# Designing a minibinder against 5-formyltetrahydrofolate cyclo-ligase

The target was 5-formyltetrahydrofolate cyclo-ligase from Ruminococcus, an enzyme of folate metabolism. The binder's site combined a helix rich in lysine and arginine, a short strand, and loops bearing aromatic and acidic side chains.

Target sequence: MIEQTAAKQALRQEMRRRRKAMPPEEKAAGEQRLCRWFLESSYYRNCRQLFCFVALPQEPETRGILRQALADGKIVAVPRCLPERRMAFHQLNREVPLEQQLLSGSFGVAEPQETLPVITPQPEQAPLCLVPGLAFDRKGSRLGYGAGYYDRFLAAYPFLLKIGCALTPFLTDCVPTEPTDQRLDGIATESSLEVWNG

Starting minibinder, 86 residues: QKLSEYNLSTLQEVVFFAEDDDGEIFKFIARFRLTEDGGFSLKELKVFYPNGSEAYSDDVWEFYRDFYHEMEFHFEAKKQELLEAQ

In silico complex, binder last:
Amino acid sequence: MIEQTAAKQALRQEMRRRRKAMPPEEKAAGEQRLCRWFLESSYYRNCRQLFCFVALPQEPETRGILRQALADGKIVAVPRCLPERRMAFHQLNREVPLEQQLLSGSFGVAEPQETLPVITPQPEQAPLCLVPGLAFDRKGSRLGYGAGYYDRFLAAYPFLLKIGCALTPFLTDCVPTEPTDQRLDGIATESSLEVWNG
Amino acid sequence: QKLSEYNLSTLQEVVFFAEDDDGEIFKFIARFRLTEDGGFSLKELKVFYPNGSEAYSDDVWEFYRDFYHEMEFHFEAKKQELLEAQ
């Protein structure tokens, strides 16, 4: 526990340094390729529910994915953080422009309007979750920001197809893990979409 | 009970510590204004890692998102302190 905590924090600091060092044009180009790989995949095509974050400025941009999923008729939900490190995913209205359904918070953080319906993953809808993080490996491990929001959410829905979303500089050989960390099923990068669970 | 015009116009500050899920303790310095509807408007946030170094401004967004409800607890406590002093 204590050794893994120190290793996680060291990796977080390194990944934050890499985020700060990434040229904006490289990030933008990578985001566009990641979006294309994801949207062209059979995993996107087959899912009817998409649970997807609204990107922080330093995360891979997701608004293009959100808009396309709404246009394709999918059930699309974005998260709002709740007390005790819980998340609620609110379903977006396909009849309303995306930006009109998001509340602009301080520092560019956007959350869904609270009046939008809360939904949960339903197995018959082939639900897929795009999962953010600071680092990922190709074994399904993810290093989050430390608050545990996604680990709690993902643990509640083991049938959910869990796809990490990251540019390749944020892949590492081995993410330090703990028994409670949730494993991902795949990862979407600017180079490919890979799914590993057998 | 309503907050005075002075308290609504004053930039308030809270300093607190909060723990992440891995047991690491961060220091927060948050400056905010109280709003007329009883809410809070965050104006400045500084975060310090356990080793004492300040987080980059570009990283503060993740701390804001992840610790907003902890910050709200401290904002509310500050609001109650101000109401009691009026």

The binder met this site mainly through its second helix and an acidic turn around position 21. All structures and binding changes were computed, and none was measured experimentally. Each step edited the running best and was compared with it.

## 1. Y68K

Y68K brought a large predicted gain and was carried forward. In the binder's second helix, Y68 had made no stable contact, whereas K68 formed a salt bridge with target E111. A flexible, positive side chain probably suited this acidic spot on an otherwise largely basic site.

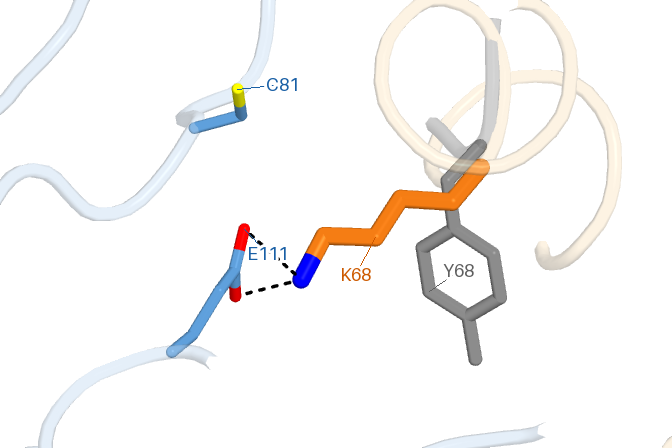
Y68K beside target C81 and E111, with the old side chain in gray, the new one in orange and target residues in blue. Dashes in these pictures mark polar contacts in a single prediction; the text goes by what most predictions agree on, which may be fewer bonds.

## 2. D66A

D66A left predicted binding about the same and was not kept. On the same helix, D66 had rested against target A147 and Y149. Alanine lost that packing but retained the backbone hydrogen bond to Y149, suggesting that the carboxylate was dispensable.

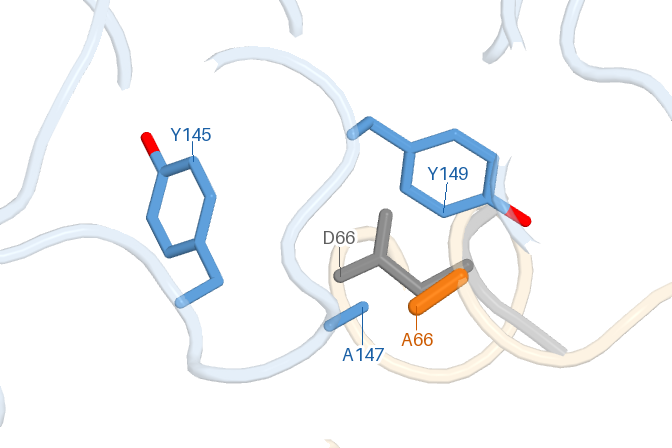
D66A with target Y145, A147 and Y149.

## 3. Y49E/Y56E

Y49E/Y56E made no appreciable difference to the prediction, and the running best stood. Both positions lay in binder loops. E49 exchanged a faint contact with target R16 for a hydrogen bond to target Q13, while E56 added a salt bridge to its packing against target K20. Binder D58 lost its bridge to that lysine as binder D59 gained one, so the new charges may mostly have redistributed interactions.

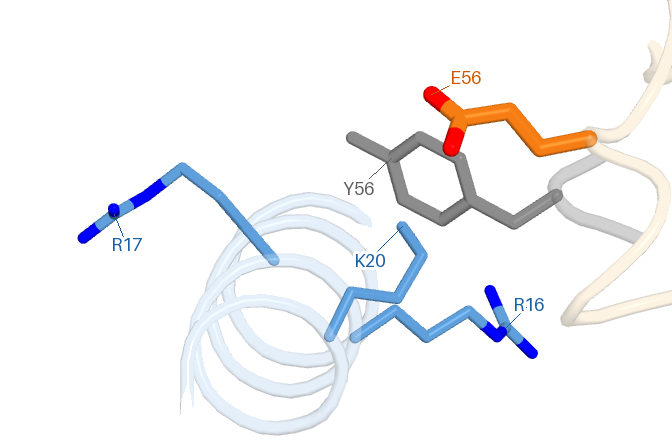
Y56E with target R16, R17 and K20.

## 4. Y64G

With Y64G, the modelled interface fared about as before, and the edit was set aside. Glycine removed this helix position's contact with target V109 and offered no replacement. The tyrosine ring apparently contributed little.

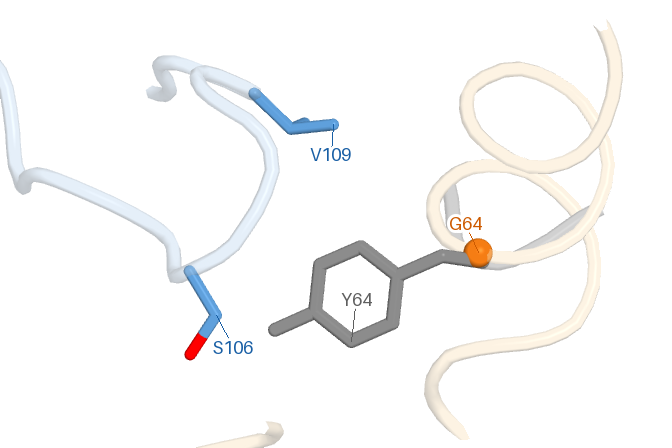
Y64G with target S106 and V109.

## 5. D22L/F63Y

D22L/F63Y caused a large predicted loss and was dropped. In the binder's turn, L22 lay against target T5, K8 and Q9 but could not keep aspartate's salt bridge to R12. Neighbouring binder D21 also lost its bridges to target R85 and R152, pairing with R12 instead. On the helix, Y63 hydrogen-bonded to target R16, which F63 had only grazed. Disruption of the acidic turn was a plausible cause, although neither edit was tested alone.

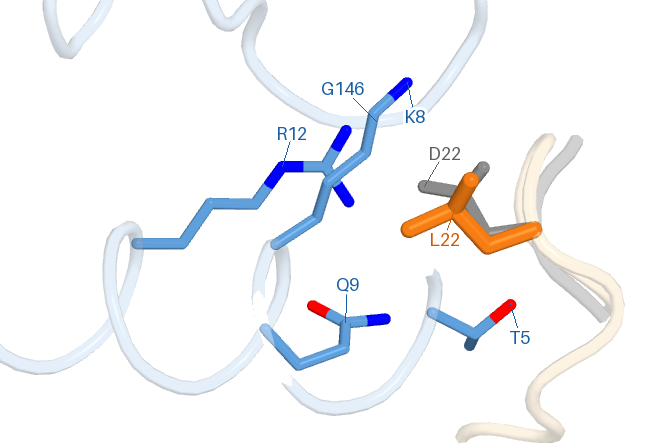
D22L with target T5, K8, Q9, R12 and G146.

## 6. V60L/F67Y

V60L/F67Y improved the modelled interface, and both helix edits entered the running best. The longer L60 reached target F107, where valine had lacked a consistent partner. F67 had packed against target R85, while Y67 only brushed R85 and A147. Added hydrophobic contact may have helped, but the credit could not be divided between the edits.

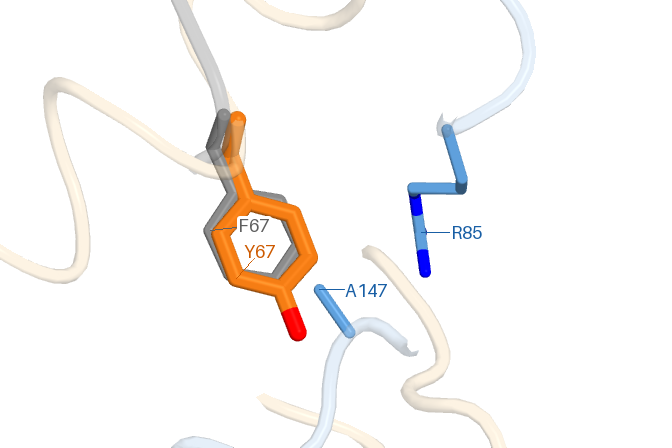
F67Y with target R85 and A147.

## 7. L45K

L45K was expected neither to help nor to hurt and was not retained. Leucine in the binder's third strand had touched target F107, while lysine found no lasting partner. Binder L60 also lost contact with that ring, so neither contact seemed essential.

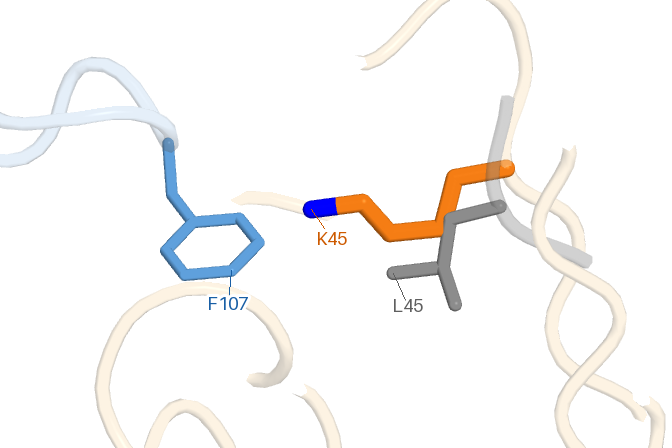
L45K with target F107.

## 8. D66I

After D66I, the modelled interface deteriorated sharply, so aspartate stayed. Isoleucine preserved the contacts with target A147 and Y149, including the backbone hydrogen bond, and added packing against Y145. Those contacts did not explain the loss. Since alanine had been tolerated, a bulkier, beta-branched side chain may have fitted poorly where the binder's helix met this target loop.

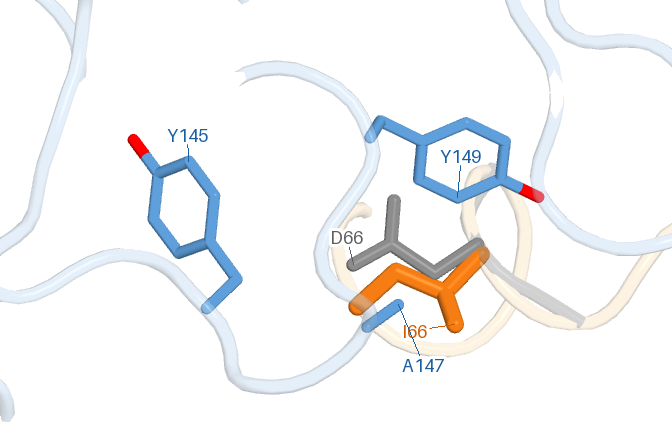
D66I with target Y145, A147 and Y149.

## 9. E62L

E62L gave a predicted loss and was discarded. From the binder's helix, glutamate had formed salt bridges with target R16 and R19. Leucine still touched target Y145 and also reached L56, but this nonpolar packing apparently could not replace the charge pairing.

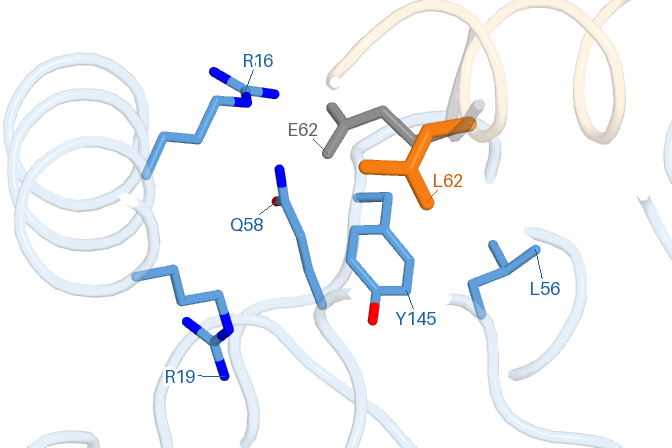
E62L with target R16, R19, L56, Q58 and Y145.

## 10. D20K/D22Q

D20K/D22Q was expected to hurt binding greatly and was not adopted. Binder D20 had hydrogen-bonded to target Q9 and touched G146, while binder D22 had paired with target K8 and R12. The edited binder could not be placed reliably, leaving its contacts unknown. Removing acids and adding a positive charge beside a basic helix was probably unfavorable.

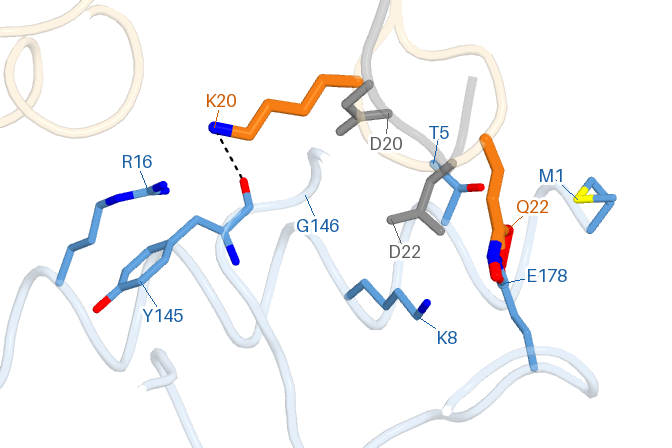
D20K/D22Q with target residues including T5, K8, R16, Y145 and G146.

## 11. E24Q

E24Q was essentially neutral in the prediction, and the running best was unchanged. In the binder's second strand, glutamate had touched target T5 and Q9. Glutamine lost the former contact and added a hydrogen bond to the latter. This acid had formed no salt bridge, which may explain why its charge was expendable.

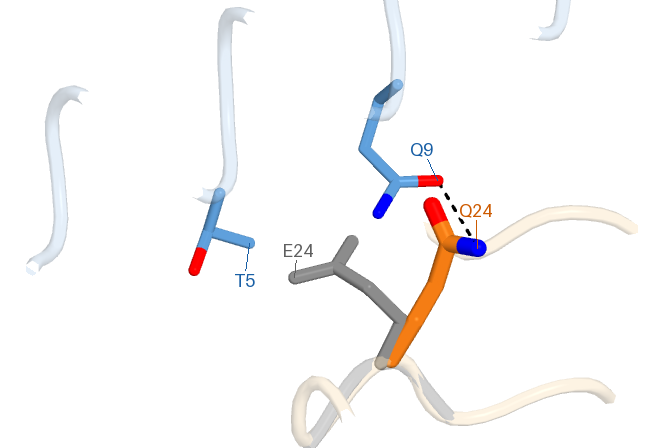
E24Q with target T5 and Q9.

## 12. Y67H

Y67H led to a large predicted loss, so tyrosine remained. Tyrosine had lightly contacted target R85 and A147, and histidine grazed only R85, a difference too small to explain the result. Binder W61 also lost contacts with target R19 and E59. The larger, more hydrophobic ring of phenylalanine or tyrosine may have helped position the binder's helix.

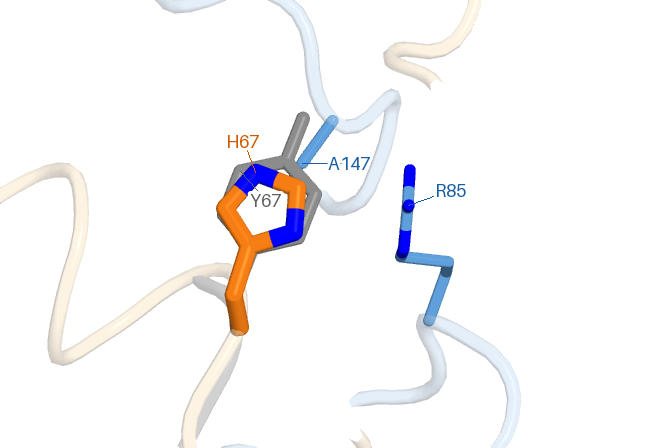
Y67H with target R85 and A147.

## 13. D20Y

D20Y made the modelled interface deteriorate markedly and was rejected. At the end of the binder's first strand, tyrosine gave up aspartate's hydrogen bond to target Q9. It lay against target R12, Y145 and G146 and hydrogen-bonded to R16 and the Y145 backbone, while binder D22 lost its bridge to target K8. Despite the new contacts, a small acid appeared to suit this basic region better.

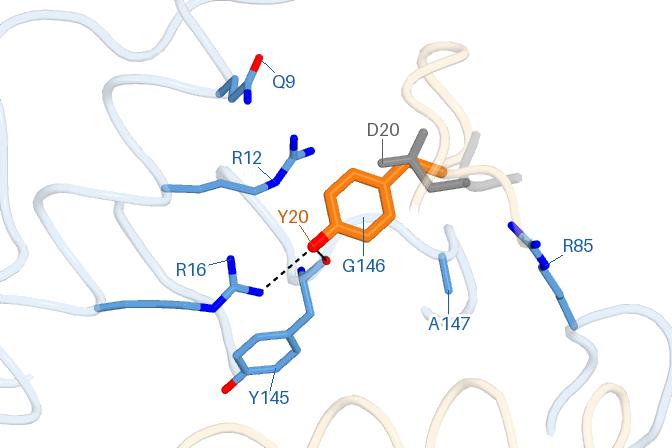
D20Y with target Q9, R12, R16, R85, Y145, G146 and A147.

## 14. Y64R

Y64R produced a predicted gain and joined the running best. Tyrosine's packing against target S106, F107 and V109 gave way to a hydrogen bond from arginine to the F107 backbone. Binder F40 also gained a backbone hydrogen bond to target S106. Because removing the ring had earlier been neutral, the benefit plausibly came from these polar contacts.

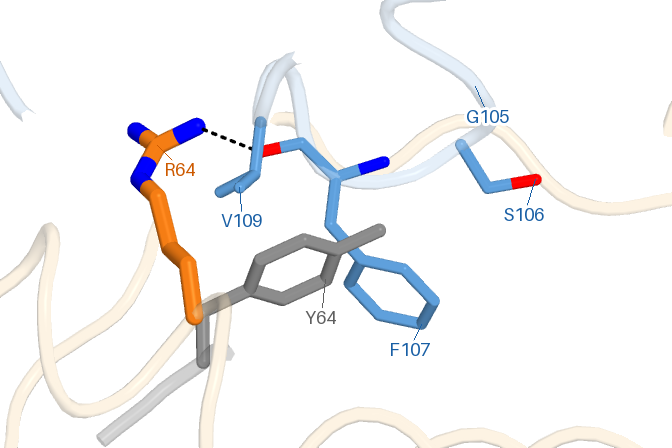
Y64R with target G105, S106, F107 and V109.

## 15. D59W

D59W was expected to hurt binding and was left out. Near the start of the binder's second helix, aspartate had touched target R16 and formed a salt bridge with R19. Tryptophan packed against both and against target Q58, but the bridge vanished, as did the one from binder E62 to target R19. Charge pairing again seemed worth more than added bulk.

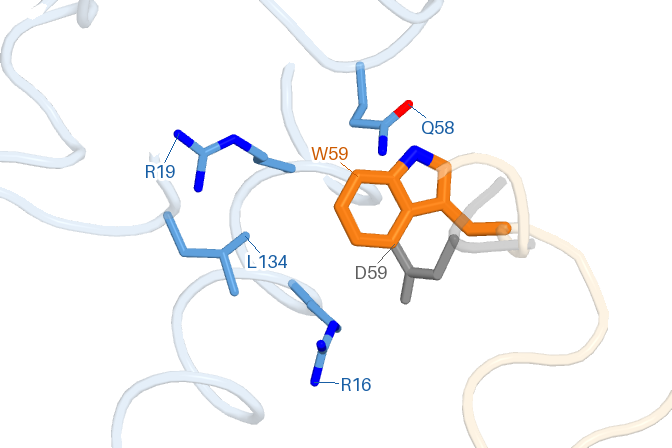
D59W with target R16, R19, Q58 and L134.

## 16. D20Y/R65I

D20Y/R65I resulted in a large predicted loss and was not carried forward. Binder Y20 again traded the hydrogen bond to target Q9 for contacts with Y145 and G146. On the helix, I65 still touched target C81 and V109 and reached E111, but lost arginine's salt bridge to target E59 and its packing against L56 and Y145. D20Y alone had already been very damaging, so the cost of R65I remained uncertain.

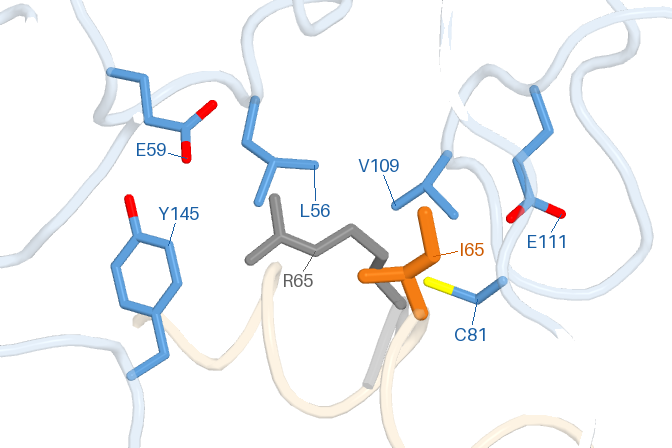
R65I with target L56, E59, C81, V109, E111 and Y145.

## The final design and the target's preferences

The overall best came from step 14 and carried V60L/Y64R/F67Y/Y68K. It showed a large predicted gain over the start, with a confidently modelled interface.

Final sequence: QKLSEYNLSTLQEVVFFAEDDDGEIFKFIARFRLTEDGGFSLKELKVFYPNGSEAYSDDLWEFRRDYKHEMEFHFEAKKQELLEAQ

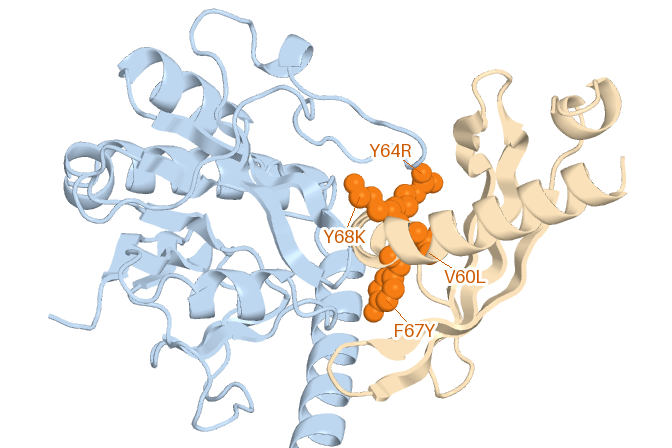
The whole final complex, with the target in pale blue, the binder in pale orange and side chains differing from the start as orange spheres.

The predictions favored acidic binder residues along the target's basic surface. In and beside the turn, binder D20 hydrogen-bonded to target Q9, binder D21 paired with target R152, and binder D22 paired with target K8 and R12. On the helix, binder D59 and E62 engaged target R16 and R19.

Toward the target's loops, the predictions favored long, positive side chains: binder K68 for target E111 and binder R64 for the backbone of target F107. Binder R65 bridged to target E59, though its contribution was never isolated. Binder W61 packed against target L56, P57 and V109, and binder L42, M71 and F75 gathered around target F107, but these positions went untested.

Within the binder, position 66 accepted a small side chain, and position 67 fared best with tyrosine, introduced alongside L60. Positions 24, 45, 49 and 56 tolerated the edits tried. The predictions argued against isoleucine at 66, histidine at 67, stripping charge from the acidic turn, and exchanging salt-bridging acids for hydrophobic bulk, even when that added contacts.